Editing a nanobody against ClgR

The target was the transcriptional regulator ClgR: MVLVRQEIGDVLRDFRLQKGRTLRQVASKASVALGYLSEVERGQKEASSEILASVAEALDTPISVIMHEVGDRIAVLEGLSTPSVPDSLPDDLVAEFDADMMVR

The starting binder was a nanobody, numbered sequentially along its chain: QVQLQESGGGLVQAGSSLRLACAATGSINSKGEVGWYRQAPGKQRGMVAIILSGGRKFYADSVKGRFTISRDNAKNTVYLQMNSLKPEDTATYYCHADGGTSEGEPEDDIDYWGQGTQVTVSS

Predicted starting complex, target first:
């Protein structure tokens, strides 16, 4: 079973760590309780729309970018798309060279 | 609670290598994320490298390809191998651990900082 709150939490944590921020820094900037944000990141609570917006703003990341990444991960889990490594040719070694240079 | 002790800092010339160690009382593996931050005088403290309990690693762009974070569970220690050091790497390096918590728990016990170790890279 796909748990949307788990995927949302994982994406928020990944974006936070990619930006090099502690949980305390993001919670403070978003004006949310530190323990609440910890539980959101671990998929133990669902963030309200307002909390998601506040956290996205604290991460300097549009909420649409966050939700797109969530959607992509859920689509992979549902079998609707391949992981984010592009593969336009089944046996193409050249595509592996090009994939290292492409962005999604 | 968890206490973190950094070691391995020093004064070196540009191009040199250093290995920092962060030894913990208690298990670092139970904290979820452990890593290194640095602060130069007049600057804000910034992330250098993070290792998650599952082994995933994150690096600041300025250190990718030069620094490697690793974990030795037997020694309860996280290491930062710093190669090709530059004067811009001069800073106090701090170990940080965050194991997560629940709403309503004391916030003072959510994350921990070491005392810092000085790294100075002369040109």
């Amino acid at each position: 079973m796909v748990l949307v709150r788990q995927e949302i939490g994982d994406v928020l944590r990944d974006f936070r760590l990619q930006k090099g921020r502690t949980l305390r820094q993001v919670a403070s900037k978003a004006s949310v309780a530190l323990g609440y944000l910890s539980e959101v990141e671990r998929g133990q609570k669902e963030a309200s729309s307002e909390i998601l917006a506040s956290v996205a703003e604290a991460l300097d990341t549009p909420i649409s970018v966050i939700m797109h990444e969530v959607g992509d991960r859920i689509a992979v889990l549902e079998g609707l798309s391949t992981p984010s490594v592009p593969d336009s040719l089944p046996d193409d070694l050249v595509a592996e060279f090009d994939a290292d240079m492409m962005v999604r | 609670q968890v206490q973190l002790q950094e070691s391995g800092g020093g004064l070196v010339q540009a191009g040199s290598s250093l290995r920092l160690a962060c030894a913990a009382t208690g298990s670092i593996n139970s904290k979820g994320e452990v890593g290194w931050y640095r602060q130069a005088p007049g600057k804000q403290r910034g992330m250098v490298a993070i290792i998650l309990s599952g082994g995933r690693k994150f690096y600041a762009d300025s250190v990718k390809g030069r620094f490697t974070i690793s974990r030795d569970n037997a020694k309860n220690t996280v290491y930062l191998q710093m190669n090709s050091l530059k004067p811009e790497d001069t800073a106090t390096y701090y170990c940080h651990a965050d194991g997560g918590t629940s709403e309503g728990e004391p916030e003072d016990d959510i994350d921990y900082w070491g005392q810092g170790t000085q790294v100075t890279v002369s040109s």

Nothing was measured in a lab, and all structures and outcomes were computed predictions.

Variant I50P/E103D was predicted to be a severely compromised binder. In the starting design, CDR2 residue Ile50 rested on the target's Leu17, while CDR3 residue Glu103 touched target Tyr36 and Glu39 and formed a salt bridge with Lys45. The variant could not be placed reliably. Proline may have distorted the strand, or the shorter aspartate may have fallen short of the lysine.

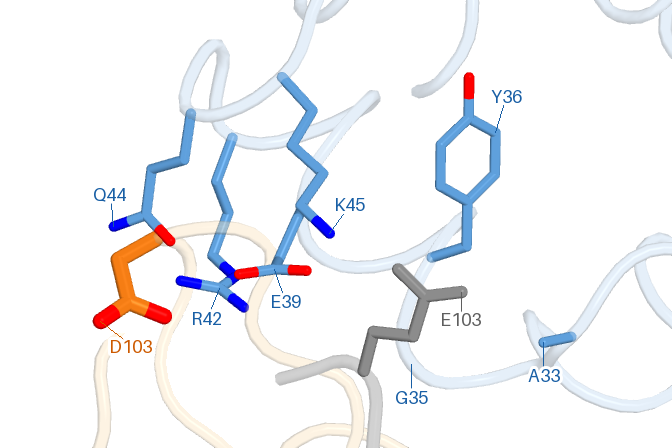
E103D laid onto the earlier pose near target Tyr36, Glu39 and Lys45, with the old side chain gray, the new one orange and target residues blue. Only one of the repeated predictions is pictured each time, with dashes for its possible hydrogen bonds; the description keeps to bonds found in a majority of the models.

In the F58Y variant, predicted recognition of the target improved. Phe58, in the binder's CDR2, had packed against target Leu17 and Gln18. Tyrosine preserved that packing, touched target Asp14 and hydrogen-bonded to it. Since the two side chains differ only by a hydroxyl, that bond was the likely source of the gain. This variant became the running best.

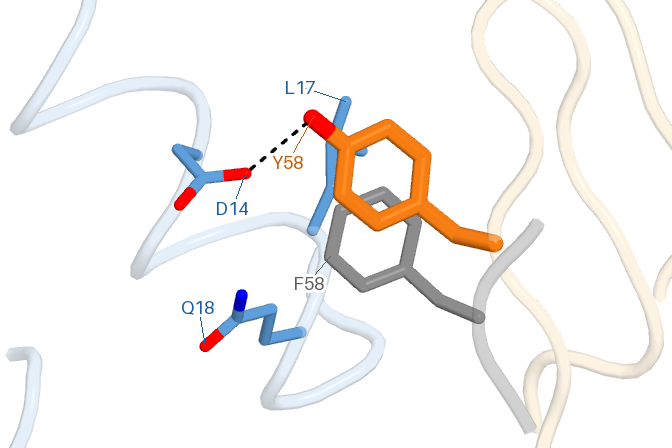
F58Y beside target Asp14, Leu17 and Gln18.

Grafting Y58H/E103K onto the running best greatly loosened its modelled grip, leaving no dependable pose. Histidine offered a smaller ring and less reach toward target Asp14, while lysine put a positive charge where the binder had paired with target Lys45. Either could have been responsible.

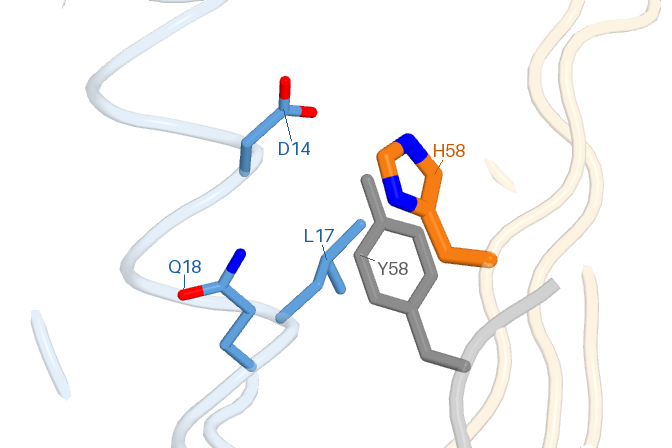
Y58H with target Asp14, Leu17 and Gln18.

Had the binder taken on Y58M/S102T, the expected result would have been a large loss of binding. Again the model found no convincing placement. Methionine lacked both the ring and the hydroxyl of the binder's Tyr58, and threonine added a branch where CDR3 residue Ser102 had lain against target Glu39. Their effects could not be separated.

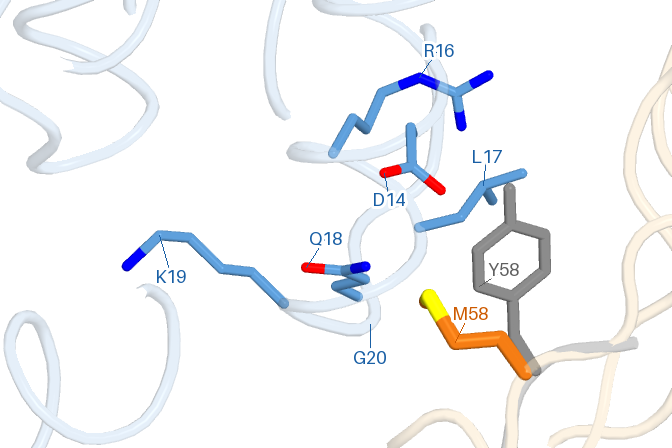
Y58M laid onto the earlier pose near target Asp14, Leu17 and Gln18.

Variant L52S/T101P behaved in the model as an improved binder. Serine gave up most of the packing between CDR2 position 52 and target Leu17. In CDR3, Pro101 retained threonine's backbone hydrogen bonds to target Ser38 and Arg42 and added packing against Leu23, Gly35 and Ser38. The backbones of binder Gly32 and Gly100 also gained bonds to target Arg13 and Arg42, respectively. Proline may have steadied the loop, though neither edit was tried alone. Both were carried forward.

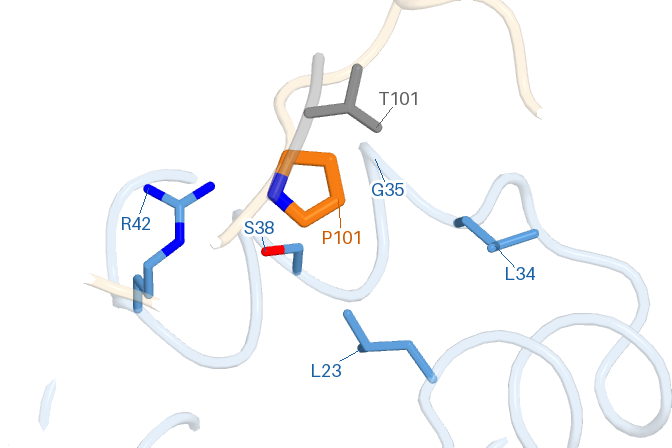
T101P among target Leu23, Gly35, Ser38 and Arg42.

In the Y58F/E103Q variant, computed recognition was poorer than in the running best. The binder's Phe58 still packed but could not hydrogen-bond to target Asp14, undoing the earlier edit. Gln103 reduced the salt bridge with target Lys45 to a neutral hydrogen bond. It also removed a like charge near target Glu39, but any relief was apparently insufficient.

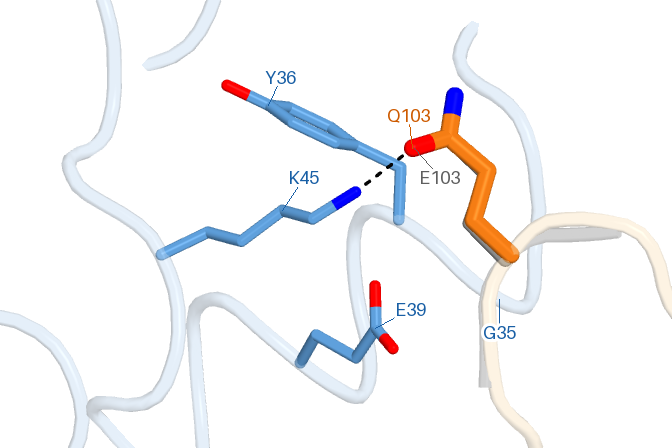
E103Q near target Tyr36, Glu39 and Lys45.

Adding K57L to the running best left its predicted grip about the same. Neither lysine nor leucine at this CDR2 position made lasting contact with the target, which probably explained the indifference. The edit was not kept.

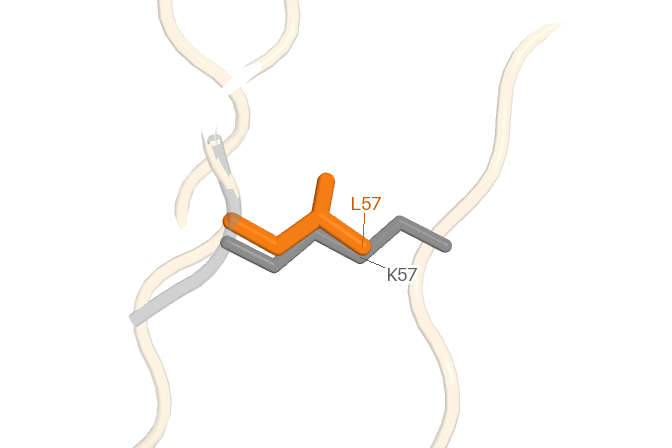
K57L, with no target residue close enough to draw.

With I50L/S53T, the expected result was a loss of binding. The binder's Leu50 still packed on target Leu17, and Thr53, like serine, only grazed target Arg13. The clearer losses were in CDR1, where Gly32's backbone bond and Glu33's salt bridge to that arginine disappeared. Small changes of shape in CDR2 may have disturbed the neighboring loop, outweighing new packing on target Thr22 and Arg24.

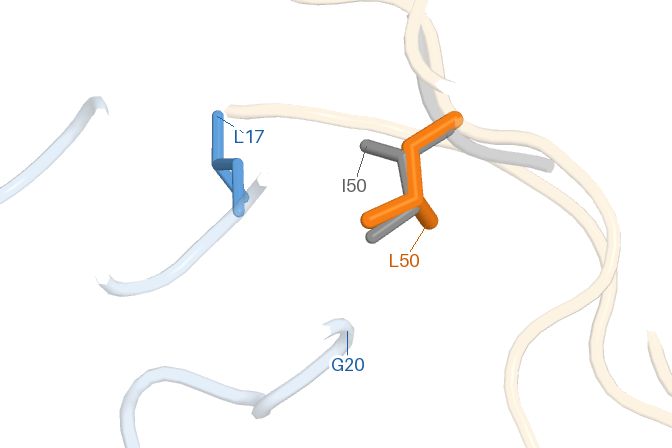
I50L beside target Leu17 and Gly20.

Variant I50L/P101K was modelled as a compromised binder. This time the binder's Leu50 only brushed target Leu17 and Gly20. Lys101 kept the backbone bonds to target Ser38 and Arg42 but lost proline's packing, and the same CDR1 links to target Arg13 vanished. Both variants containing Leu50 thus fared worse, although each carried a second edit.

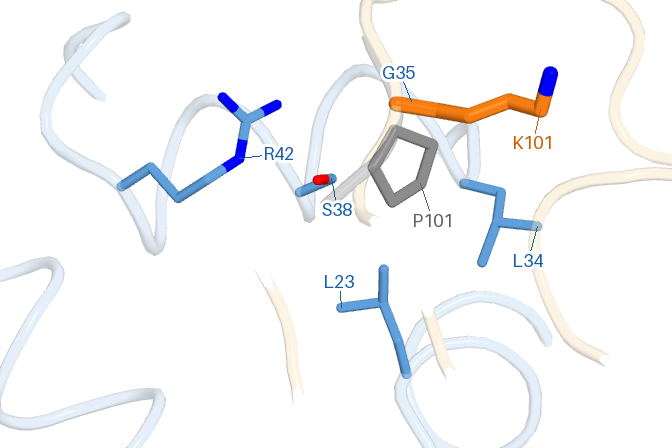
P101K near target Leu23, Gly35, Ser38 and Arg42.

In the G32D/E107D variant, predicted recognition improved over the running best. Gly32 in CDR1 had offered only a backbone bond to target Arg13, whereas aspartate packed against both Arg13 and Arg42 and formed salt bridges with them. In CDR3, Asp107 stayed on target Leu34 but lost a backbone bond to Arg24. The pose shifted, and binder Asp98 and Gly100 gained hydrogen bonds to target Leu23 and Ser38, respectively. An acid between two arginines seemed the likeliest benefit, though the edits came together. Both entered the running best.

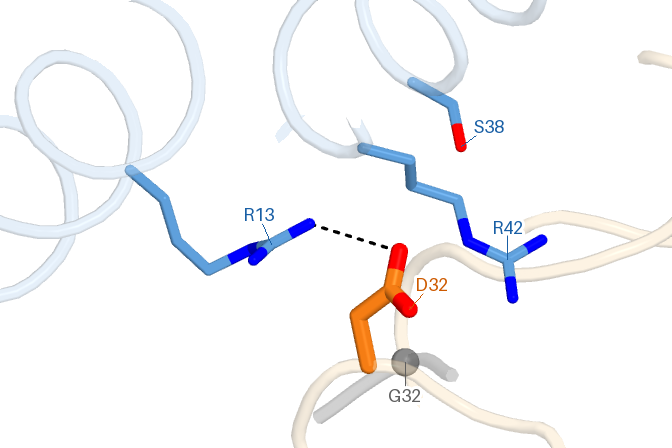
G32D with target Arg13, Ser38 and Arg42.

Grafting S53N/P106S onto the running best sharply loosened its computed grip. Neither binder position had been in steady contact, and Ser106 remained out of touch, but Asn53 now pressed on target Arg13. The pose moved, and binder Asp32 lost its salt bridge to that arginine, although Glu103 regained its bridge to target Lys45. Asparagine may have crowded the arginine, or losing proline may have slackened CDR3.

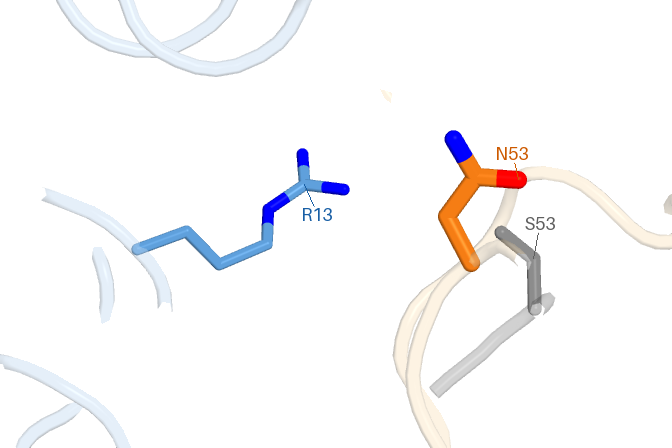
S53N beside target Arg13.

Had the binder taken on D98V/I110Y, a large loss of binding would have been expected. In CDR3, Val98 still packed on target Leu23 and gained a backbone bond to Arg42, but could not replace aspartate's hydrogen bond to the Leu23 backbone. The bulkier Tyr110 met target Leu34 and Gly35, as isoleucine had. The binder shifted and its Asp32 parted from target Arg13, suggesting that the damage extended beyond the edited sites.

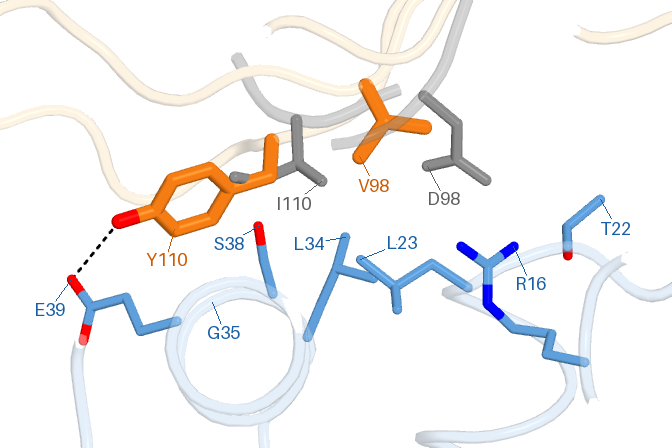
D98V and I110Y with target Leu23, Leu34 and Gly35.

Variant H96Q/I110V was predicted to be a badly compromised binder. His96, at the base of CDR3, had leaned on target Thr22, and glutamine did not keep that contact. The smaller Val110 reached target Leu34 but no longer Gly35. The pose shifted and binder Gly100 lost its bond to target Ser38. A new salt bridge from binder Asp109 to target Arg24 apparently could not make up for these losses.

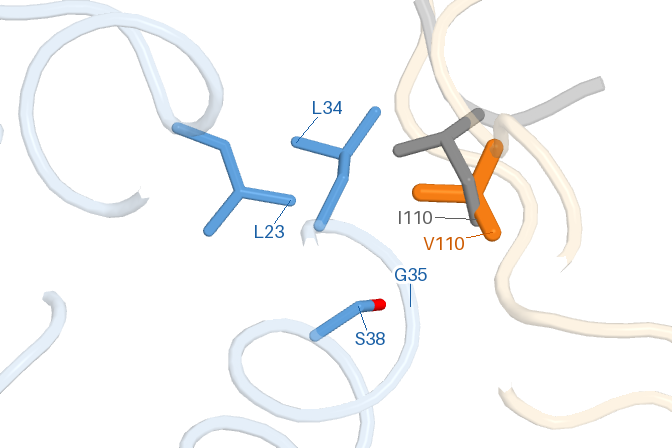
I110V near target Leu34 and Gly35.

In the I110L variant, modelled recognition was poorer than in the running best. Leucine kept contact with target Leu34 but lost Gly35, and binder Glu33 lost its salt bridge to target Arg13, though new hydrogen bonds formed with target Ser38 and Glu39. Leucine and isoleucine are the same size, so this lone edit suggested that the position of the branch mattered.

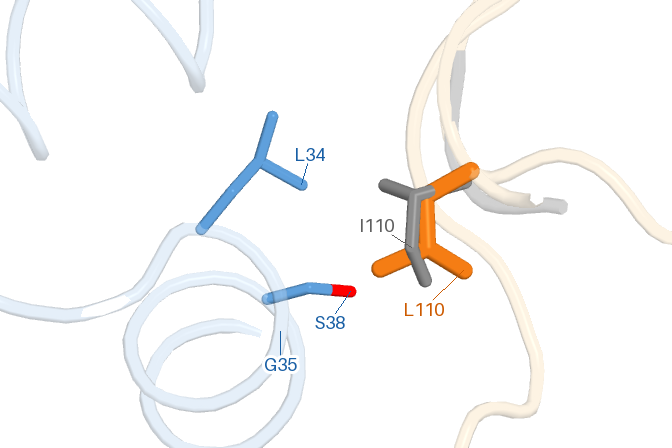
I110L near target Leu34, Gly35 and Ser38, with the old binder laid onto the new pose.

Introducing R56E/Y58F loosened the running best's predicted grip. Arg56 in CDR2 had formed a salt bridge with target Asp14, despite lying near target Arg73. Glutamate put a like charge beside Asp14, while Phe58 removed the hydrogen bond to it. Both polar links to that aspartate were gone, a plausible cause of the decline, and binder Glu33 also lost target Arg13.

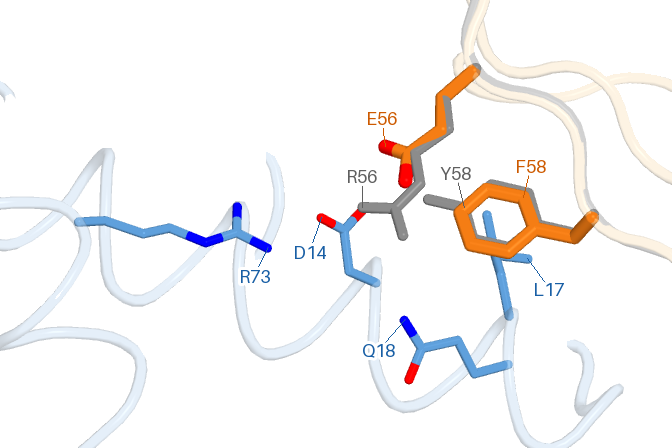
R56E and Y58F with target Asp14, Leu17, Gln18 and Arg73.

With G100P/D107E, the model anticipated a loss of binding. The binder's Pro100 packed on target Arg42 but gave up glycine's backbone bond to target Ser38. Glu107 made only glancing contact around target Leu34, where aspartate had packed, and the bridge from binder Glu33 to target Arg13 broke. Either edit might have unsettled CDR3.

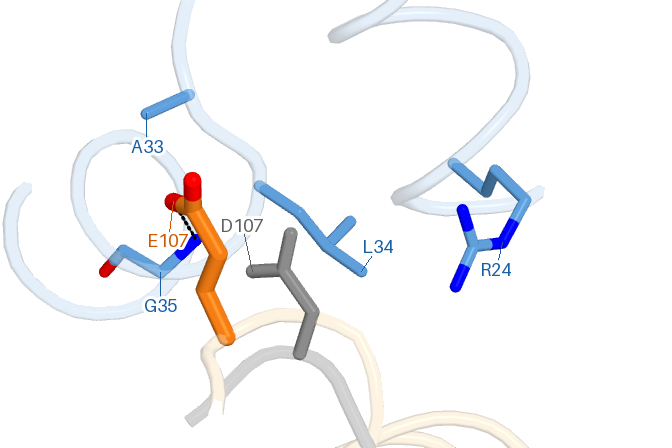
D107E near target Arg24, Ala33, Leu34 and Gly35.

Variant D32Y/D107E came out of the prediction as a compromised binder. The binder's Tyr32 made no lasting contact, forfeiting the salt bridges to target Arg13 and Arg42. In a shifted pose, Glu107 gained a salt bridge with target Arg24 and hydrogen bonds to Arg24 and Leu34. That these gains did not rescue the variant suggested that the acid at position 32 mattered more.

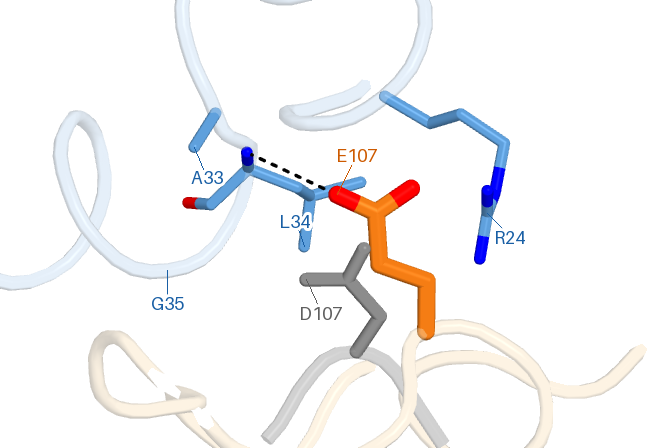
D107E with target Arg24 and Leu34.

In the Y58F/D111P variant, predicted recognition was far poorer than in the running best. The binder's Phe58 again lacked the bond to target Asp14, and Pro111 abolished CDR3's salt bridge with target Arg24. Binder Asp32 and Glu33 lost contacts with target Arg13 and met Leu23 instead. The drop exceeded those of the other Y58F variants, hinting that Asp111 was an important anchor.

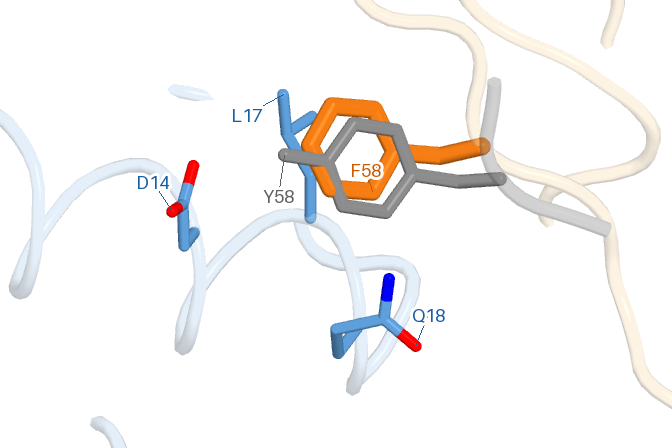
Y58F beside target Asp14, Leu17 and Gln18.

Grafting G100P alone onto the running best loosened its modelled grip. As before, proline touched target Arg42 while the backbone bond to Ser38 was lost, along with binder Glu33's bridge to target Arg13. This edit could therefore have accounted for the decline of G100P/D107E. Proline has no amide hydrogen and restricts the backbone, so the loop probably needed glycine's freedom here.

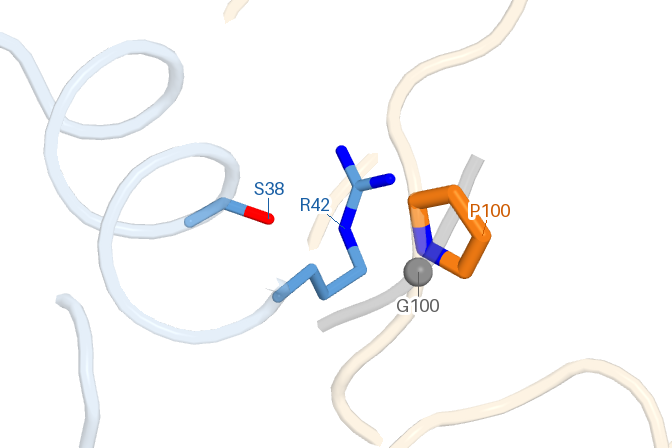
G100P near target Ser38 and Arg42, with the old binder laid onto the new pose.

The best design overall carried G32D/L52S/F58Y/T101P/E107D. It had a confidently modelled interface and was predicted to bind far better than the starting nanobody.

Its sequence was: QVQLQESGGGLVQAGSSLRLACAATGSINSKDEVGWYRQAPGKQRGMVAIISSGGRKYYADSVKGRFTISRDNAKNTVYLQMNSLKPEDTATYYCHADGGPSEGEPDDDIDYWGQGTQVTVSS

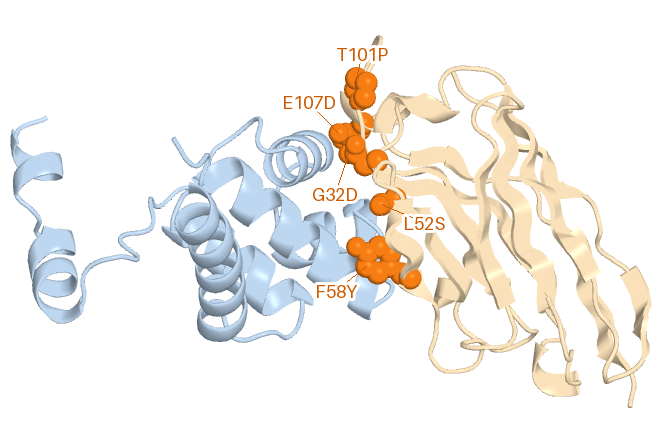
The final complex, with the target pale blue, the binder pale orange and side chains differing from the start as orange spheres.

The predictions favored a binder that met ClgR's charges with opposite ones: Asp32 against target Arg13 and Arg42, Glu33 against target Arg13 and Arg16, Arg56 against target Asp14, and Asp111 against target Arg24. At binder position 58 they favored tyrosine, whose ring covered target Leu17 and Gln18 while its hydroxyl reached Asp14.

Close packing filled out the interface, with binder Ile50 on target Leu17, Met47 on Gly20, Tyr37 and His96 on Thr22, Asp107 on Leu34, and Ile110 on Leu34 and Gly35. In CDR3, the predictions favored glycine at 100, bonded to target Ser38, and aspartate at 98, bonded to the backbone of target Leu23, although the latter was changed only in a paired edit.

The clearest things to avoid were removing the hydroxyl at binder position 58, putting proline at 100 and swapping Ile110 for leucine. Paired edits also argued against stripping the charges from 32, 56 or 111. Many variants with weaker predicted binding had lost a CDR1 link to target Arg13, even when the edit lay in another loop, so the predictions favored keeping that arginine engaged.